The starting design is an antibody Fv modelled against a pullulanase from Bacillales, possibly just one domain of the enzyme.

Target: MEIKEVKVDKIKDPFGILSGQRYEFLLNVEVDEEDELFTPSGLYVRVVYAAAAEGSDSRIVTHEIRERGTDKVLDFELEEEELAEFAAFCSAHVAESDKK

Starting design: VH: DVQLQESGPSLVKPSQTLSLTCSVTGDTSKIRILSWIRKFPGNRLEYMGFVFLSGPSLYNPSLKSRISITRDTSKNQYYLDLNSVTTEDTATYYCANFHGVYWGQGTLVTVSA VL: DIVLTQSPATLSVTPGNSVSLSCRASQSVGNKLHWYQQKSHESPRLLIKYTNKLESGIPSRFSGSGSGTDFTLSINSVETEDFGMYFCQQFDPTRITFGGGTKLEIK

Backbone model:
């Protein structure tokens, strides 16, 4: 599964309930036509990413694989290796965005 | 079915830039994220950073001001540049995929006047 | 940084006996811990991924256990080809670190 395009938004926490900053990533992905996940309209993965707070690790809180166009949530889970790659991507993207 | 190989100088003078290349051959589709790791004398391993084939990179904070990891997708090559080296940068340098399944053979780089 | 402390630093064993190697993290890493073997003049070799998942091609005498901050690599009936260095690695993307290693040697 290859990550192509990225849309990211900060998740608002007006009541101060969440520890650290959370992000919603919408990640356009490609899979091989032989893959069980393949759809002609394409896929994206919605990831809720929690950036590290002091003394804690960064993590993917939740993820959904969705069909483009319909936004239908597909009944599939990312494998551990895919989750690790997505977590690494989110971390790198946030780090580059914070370099001002 | 994929091979990684490091190349570059074995001797670098203090204050210079250490530049290494990782060449990927065989099934290049197996490498989406390329990592650089080094082993110091005394068997201590340090993770230096990674770069996605598709874009972003992340570096070890202790190296952040001195390190650059880049790629040339048309050549299936990844590059490590480490600026302002000292004798403490003497190590065996490895490239590996992010998941640690595929490793190059390693290249010893000595930093000495 | 997440510090991984491996113990013992050196472990002497007679082939045929079983051993356990310890890796302790300074804070929780969940299950995100790998084990590597490195013999003299070789590159690291992935043994165990995600605490307890055996990598393809690795003998079943190797196993991993633990969670959070305490992790163990077990080798049942050590063979002569098993002698060498063993490293644990945690992989929080912002703080990927290795342990200091355990040397497994013949008694």
């Amino acid at each position: 599964m290859e990550i192509k395009e990225v849309k990211v938004d900060k998740i608002k926490d007006p009541f101060g309930i969440l520890s650290g900053q959370r992000y919603e990533f919408l990640l356009n992905v490609e899979v091989d036509e032989e893959d069980e996940l393949f759809t002609p309209s394409g896929l994206y993965v919605r990831v809720v990413y929690a950036a590290a707070a002091e003394g804690s690790d960064s993590r993917i809180v939740t993820h959904e694989i969705r069909e483009r166009g319909t936004d239908k949530v597909l009944d599939f889970e990312l494998e551990e290796e895919e989750l690790a790659e997505f977590a690494a991507f989110c971390s790198a993207h946030v780090a580059e965005s914070d370099k001002k | 079915d994929v091979q990684l190989q490091e190349s570059g100088p074995s001797l670098v003078k203090p204050s210079q830039t250490l530049s290494l290349t990782c060449s990927v051959t065989g099934d290049t589709s197996k490498i989406r994220i390329l990592s650089w790791i080094r082993k110091f004398p005394g068997n201590r391993l340090e993770y230096m950073g990674f770069v996605f084939l598709s874009g972003p990179s992340l570096y070890n904070p202790s190296l952040k001001s001195r390190i650059s990891i880049t790629r040339d997708t048309s050549k299936n090559q990844y590059y490590l540049d480490l600026n302002s080296v000292t004798t403490e940068d003497t190590a065996t340098y490895y490239c590996a995929n992010f998941h640690g399944v595929y490793w190059g053979q390693g290249t010893l780089v000595t930093v000495s006047a | 940084d997440i510090v991984l402390t491996q113990s013992p630093a050196t472990l002497s064993v007679t082939p045929g006996n079983s051993v356990s190697l310890s890796c302790r993290a300074s804070q929780s890493v969940g299950n995100k811990l790998h084990w590597y073997q490195q013999k003299s003049h070789e590159s690291p070799r992935l043994l165990i991924k995600y605490t307890n998942k055996l990598e393809s091609g690795i003998p079943s005498r190797f196993s991993g256990s633990g969670s959070g901050t305490d992790f163990t690599l077990s080798i049942n009936s050590v063979e002569t080809e098993d002698f060498g260095m063993y490293f644990c690695q945690q992989f929080d993307p912002t703080r990927i670190t290795f342990g200091g290693g355990t040397k497994l040697e013949i008694k």

All structures and outcomes here are computational, predicted by a model rather than measured in an assay. Numbering is sequential along each chain, and binder residues are marked heavy or light.

The Fv sits along a target helix. At its acidic end, light K53 and N31 meet target E80, light K49 pairs with target E81, and heavy R32 and H99 engage target E85. Farther along, heavy F50, F52, P56, L58 and F98 cover a nonpolar stretch formed by target A84, A88, F89 and A92. Each mutant is built on, and compared with, the best design so far: the incumbent.

Q: What does light Y50->W do in CDR-L2?

A: The ranking hardly moves, so tyrosine stays. It rests on target E80 and hydrogen-bonds to its backbone. Tryptophan bonds to target E81 instead and spreads over E80, E81 and A84, apparently an even trade.

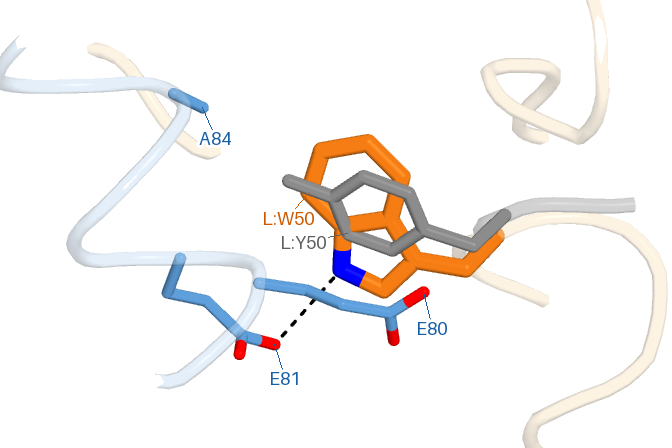
Light Y50->W beside target E80, E81 and A84, with the old side chain gray, the new one orange and the target blue. These views use one predicted model apiece and draw its polar contacts as dashes; the text counts only contacts that most of the models share.

Q: How about heavy R32->K with light D92->A?

A: The pair ranks far lower, and the model cannot settle on a pose. Alanine removes a like charge near target D57, while lysine keeps the positive charge facing target E85. Arginine's reach and broader hydrogen bonding may matter, but neither substitution is tested alone.

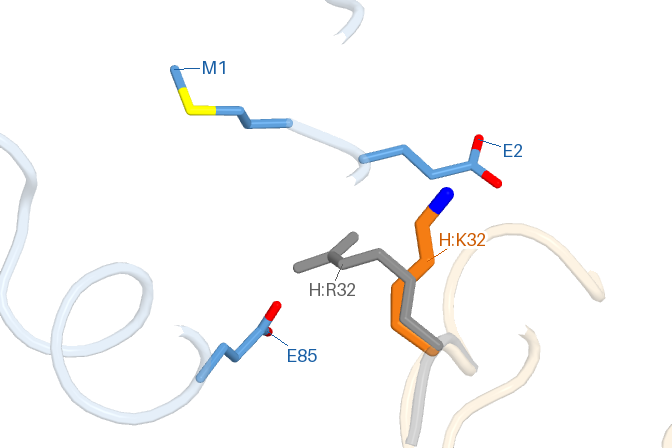
Heavy R32->K, overlaid on the incumbent's pose, with target M1, E2 and E85.

Q: What comes of heavy H99->D, light S28->D and light Y50->H?

A: The calculation strongly disfavors them. The Fv adopts another pose, where light H50 hydrogen-bonds to target E79 and E80 and neither aspartate finds a lasting partner. Heavy H99 loses its bond to target E85, and adding acids against an acidic surface plausibly causes repulsion.

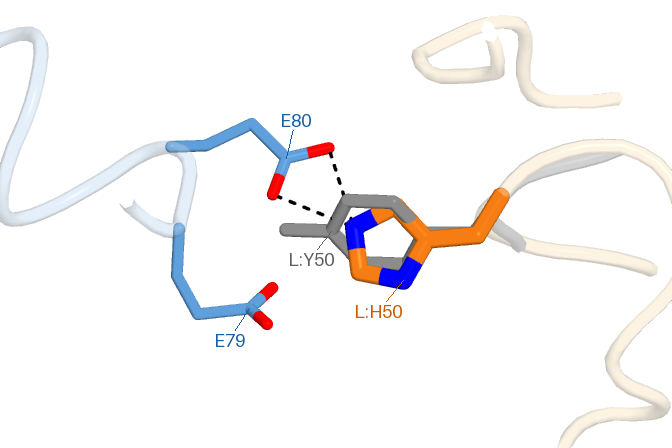
Light Y50->H with target E79 and E80, the old binder superposed on the mutant's pose.

Q: And heavy S54->I, in CDR-H2?

A: This is predicted to boost binding, and the mutant becomes the incumbent. Serine only grazes target I3 and F89, whereas isoleucine nestles against both. The gain probably comes from burying more hydrophobic surface where a target strand meets the helix.

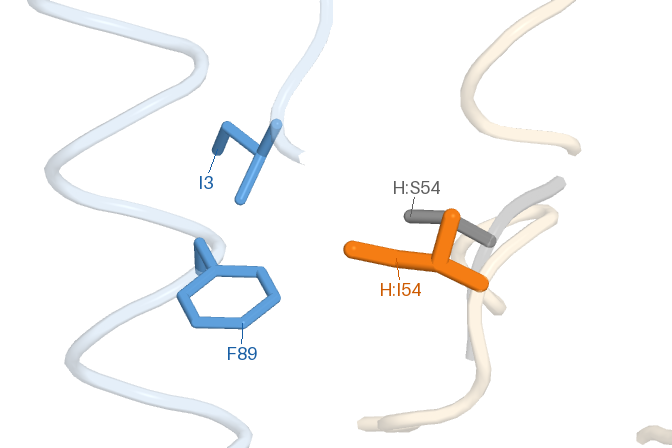
Heavy S54->I next to target I3 and F89.

Q: What happens with heavy R32->S and heavy F98->E?

A: The mutant ranks much lower, with no reliable pose. Serine cannot reproduce arginine's salt bridge to target E85. In CDR-H3, glutamate puts a negative charge where phenylalanine covers target A84, E85 and A88. Either could be responsible.

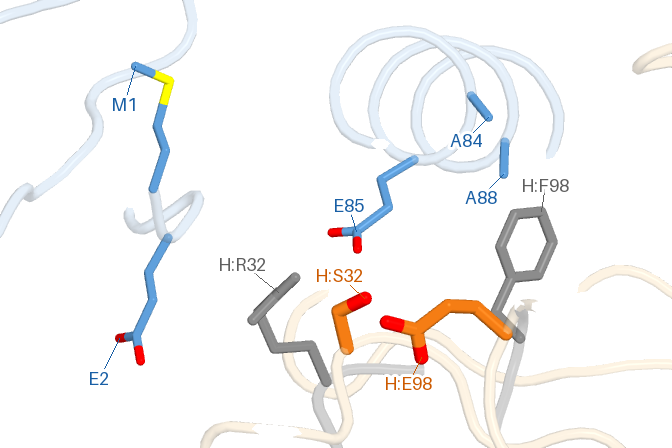
Heavy F98->E and R32->S, overlaid on the incumbent's pose, with target M1, E2, A84, E85 and A88.

Q: What about heavy I54->S alongside light E55->L?

A: The modelled interaction gets weaker. Serine again makes only glancing contact with target I3 and F89, and light position 55 has no consistent target partner in either form. Undoing the earlier gain is the likely explanation.

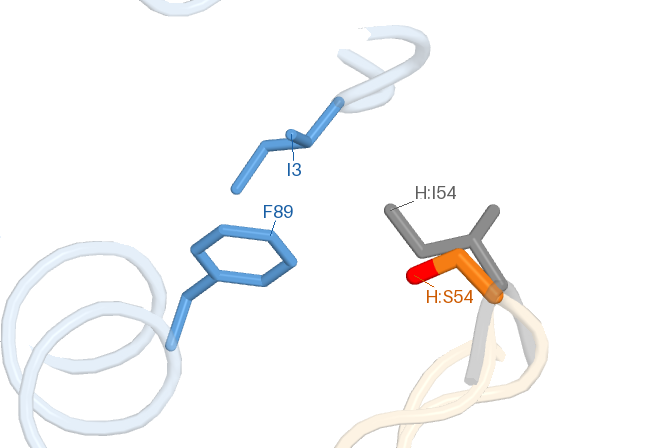
Heavy I54->S beside target I3 and F89.

Q: How does heavy S57->N fare?

A: It is predicted to diminish binding sharply. This CDR-H2 serine hydrogen-bonds to target E96 through both backbone and side chain. Asparagine loses those bonds and merely brushes target A92, which heavy F50 also releases. The larger side chain may not fit the loop's arrangement.

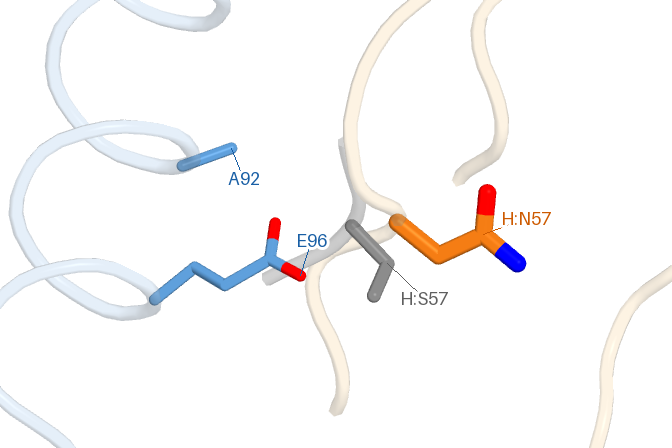
Heavy S57->N with target A92 and E96.

Q: And nearby, heavy Y59->N?

A: It is predicted to be harmless, though no improvement, and is not kept. Both residues only skim target K99. Heavy P56 gains target H93 and E96 while heavy I54 loses I3 and F89, shifts that may cancel.

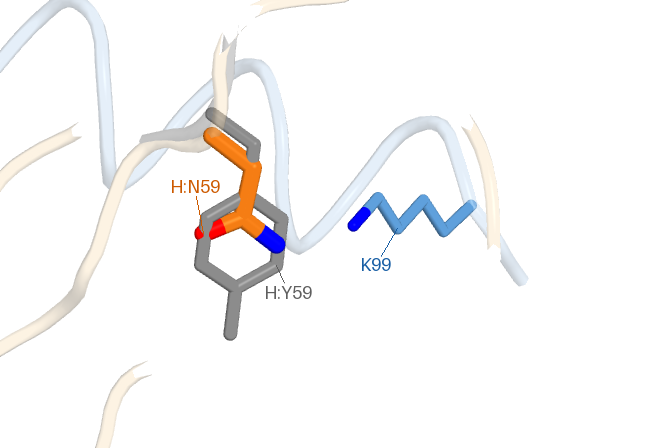
Heavy Y59->N near target K99.

Q: What do heavy L58->I and light Y50->V do together?

A: They rank far below the incumbent. Isoleucine adds target A88 to its A92 contact, and valine touches target E80 and E81 without tyrosine's hydrogen bond. Despite gains elsewhere, heavy F50, P56 and S57 lose contacts with target A92, F89 and E96 respectively, suggesting a poorer fit around CDR-H2.

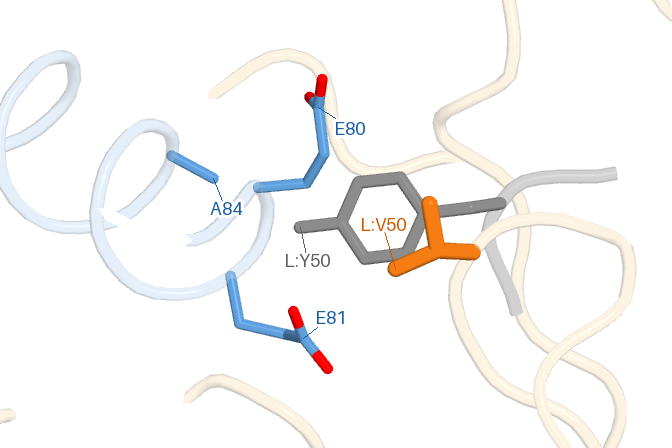
Light Y50->V with target E80, E81 and A84.

Q: How do heavy F50->R and light P93->M turn out?

A: The calculation heavily disfavors them and yields no dependable pose. Heavy F50 lies over target A88 and A92, and light P93 over A87. Alanines offer arginine no compensating charge, and replacing proline may loosen CDR-L3.

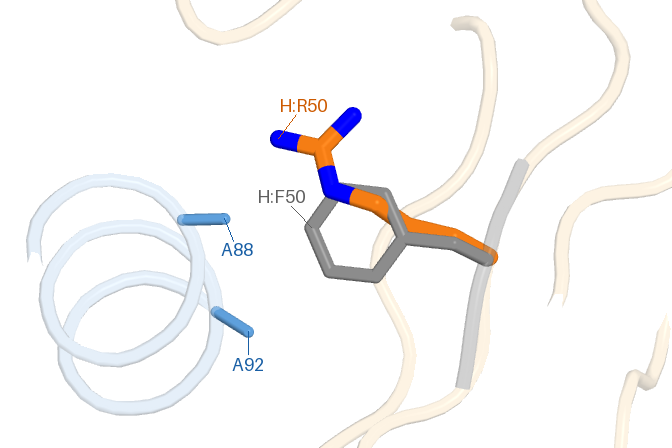
Heavy F50->R, overlaid on the incumbent's pose, with target A88 and A92.

Q: What follows from heavy S57->E, light N31->A and light K53->R?

A: Predicted binding falls steeply, and the Fv's placement becomes uncertain. Glutamate brings a like charge toward target E96, alanine forfeits a hydrogen bond to target E80, and arginine alters the salt bridge there. The first two look more suspect, though this mutant cannot separate them.

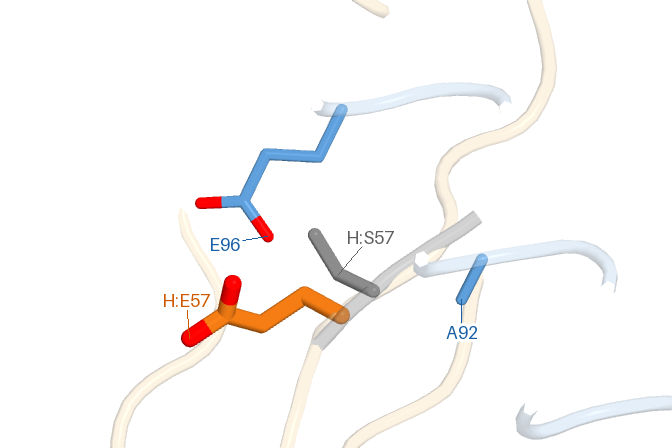
Heavy S57->E with target A92 and E96.

Q: What about heavy P56->I with heavy L58->S?

A: The modelled interaction gets stronger, and both substitutions enter the incumbent. Isoleucine keeps proline's contacts with target F89 and A92 and adds H93, while serine largely withdraws from A92. Heavy L53 now reaches target E2.

Better coverage of the helix may explain the gain, but credit belongs to the pair. It comes despite heavy F50 leaving target A92, heavy I54 leaving I3, and heavy S57 losing its backbone bond to E96, so those contacts are not individually essential.

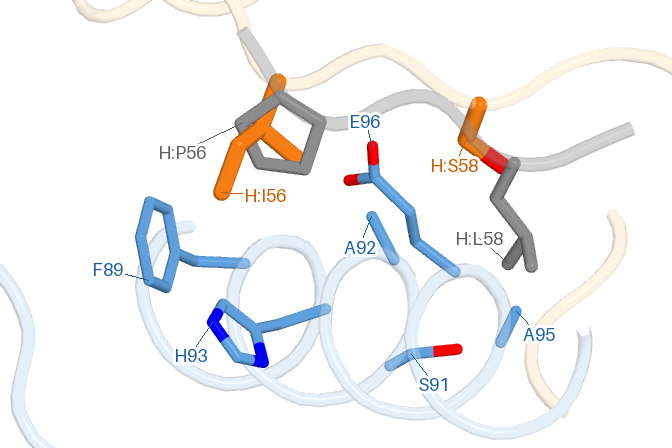
Heavy P56->I and L58->S with target F89, S91, A92, H93, A95 and E96.

Q: How does the trio of heavy F52->Y, heavy F98->W and light P93->S do?

A: It ranks far lower, without a trustworthy pose. Both phenylalanines touch target A88, with heavy F52 also meeting F89. An added hydroxyl or a larger ring may crowd this face. Light P93 has no stable contact in this incumbent, but could still shape its loop.

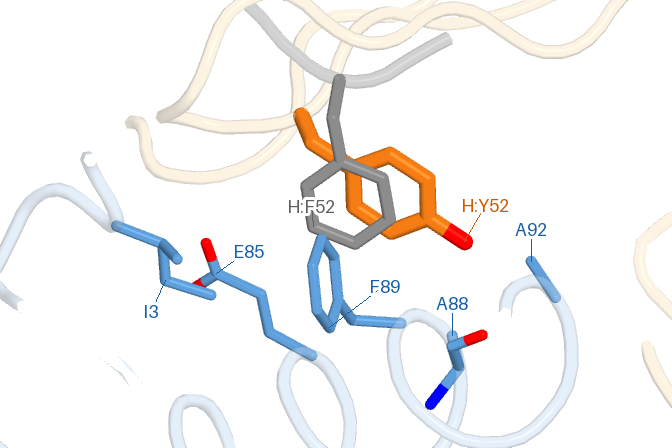
Heavy F52->Y with target I3, E85, A88, F89 and A92.

Q: What is the effect of light K49->M plus light K53->R?

A: The combination is predicted to be harmful. Methionine gives up the framework lysine's salt bridge to target E81, although arginine now bridges both E80 and E81. Heavy I56 also loses target H93. With both glutamates still paired, the contacts give no clear explanation.

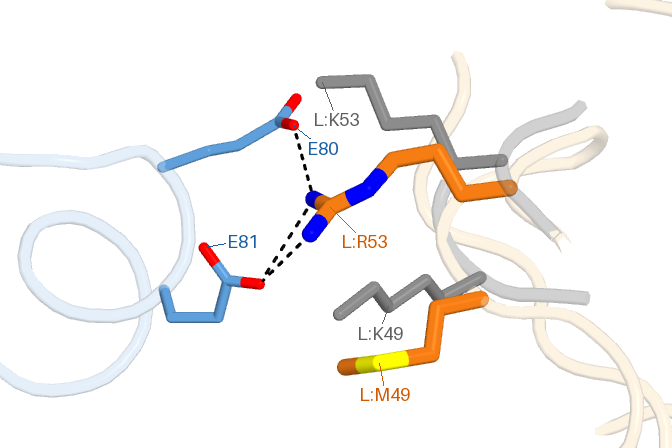
Light K53->R and K49->M facing target E80 and E81.

Q: And light K49->N alone?

A: The calculation is essentially indifferent, and lysine stays. Asparagine hardly reaches target E81, while light P93 picks up target A88. That salt bridge therefore seems dispensable, and its loss alone is unlikely to explain the previous result.

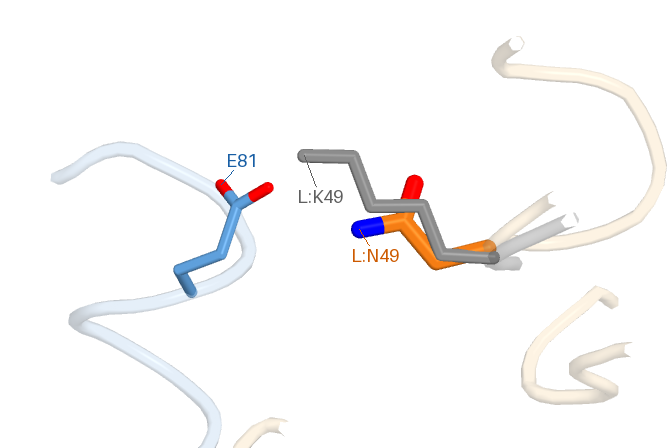
Light K49->N beside target E81.

Q: What do heavy I33->V, light Y50->F and light D92->T bring?

A: The calculation favors them, and all three are carried forward. Valine stays against target E85. Phenylalanine trades tyrosine's hydrogen bond for broader contact with target E80, E81 and A84. Threonine touches target S56 and removes an acid from CDR-L3.

Meanwhile, heavy F50 regains target A92, heavy F52 leaves A88, and heavy H99 swaps its E85 hydrogen bond for one to the E81 backbone. Wider coverage and less negative charge could both help, but no substitution is isolated.

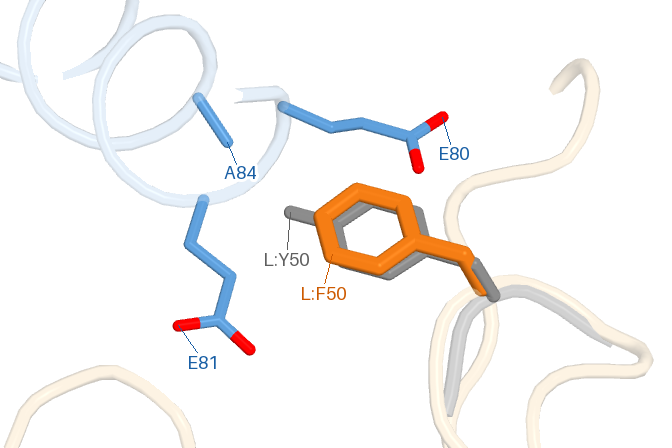
Light Y50->F with target E80, E81 and A84.

Q: What results from heavy F52->H, heavy L53->T and light F50->G?

A: The modelled interaction gets much weaker, and the mutant is set aside. The pose shifts, taking heavy position 52 from target F89 to D35 and L37. Threonine loses target E2, and glycine leaves target E80, E81 and A84 without their aromatic cover. Stripping nonpolar surface from both chains probably lets the Fv slide.

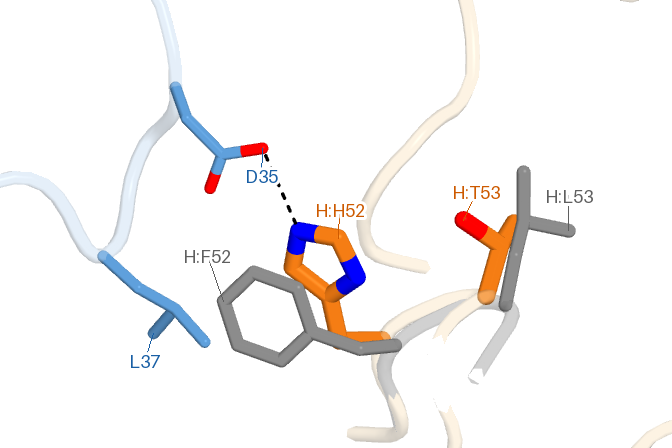
Heavy F52->H and L53->T with target D35 and L37, the old binder superposed on the mutant's pose.

The best design overall carries heavy I33->V, S54->I, P56->I and L58->S with light Y50->F and D92->T. It ranks far above the start, and its predicted interface is confident.

Final design: VH: DVQLQESGPSLVKPSQTLSLTCSVTGDTSKIRVLSWIRKFPGNRLEYMGFVFLIGISSYNPSLKSRISITRDTSKNQYYLDLNSVTTEDTATYYCANFHGVYWGQGTLVTVSA VL: DIVLTQSPATLSVTPGNSVSLSCRASQSVGNKLHWYQQKSHESPRLLIKFTNKLESGIPSRFSGSGSGTDFTLSINSVETEDFGMYFCQQFTPTRITFGGGTKLEIK

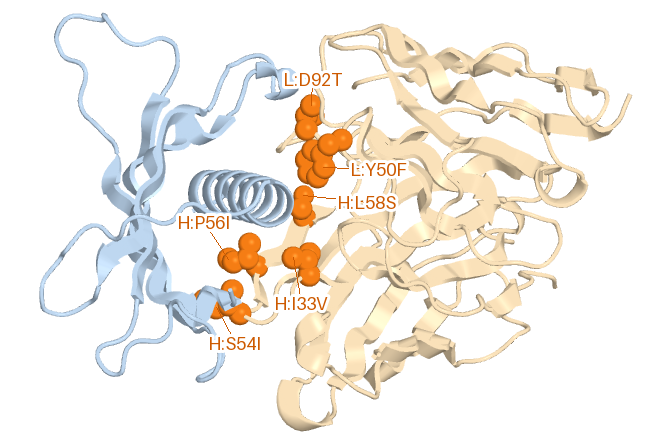
The final complex, with the target pale blue, the binder pale orange and side chains that differ from the start as orange spheres.

For this target, the predictions favor hydrophobic cover over the helix face from A88 to H93: phenylalanines at heavy 50, 52 and 98, and isoleucines at heavy 54 and 56. Heavy I54 has the cleanest support, and finishes against target K4, E5 and F89. Heavy 57 does best as a small serine, and serine at heavy 58 accompanies a gain.

At the acidic end, the favored designs keep heavy R32 and H99 by target E85, light N31 and K53 by target E80, and a large aromatic at light 50. Light K49 appears replaceable by asparagine. CDR-L3 adds a neutral edge, with light T92 and T94 against target S56 and G55.

The calculations argue against new acids facing the glutamates, charges over the alanines, and changes to the central phenylalanines. These warnings come from combined substitutions, so they are firmer as patterns than at any one position.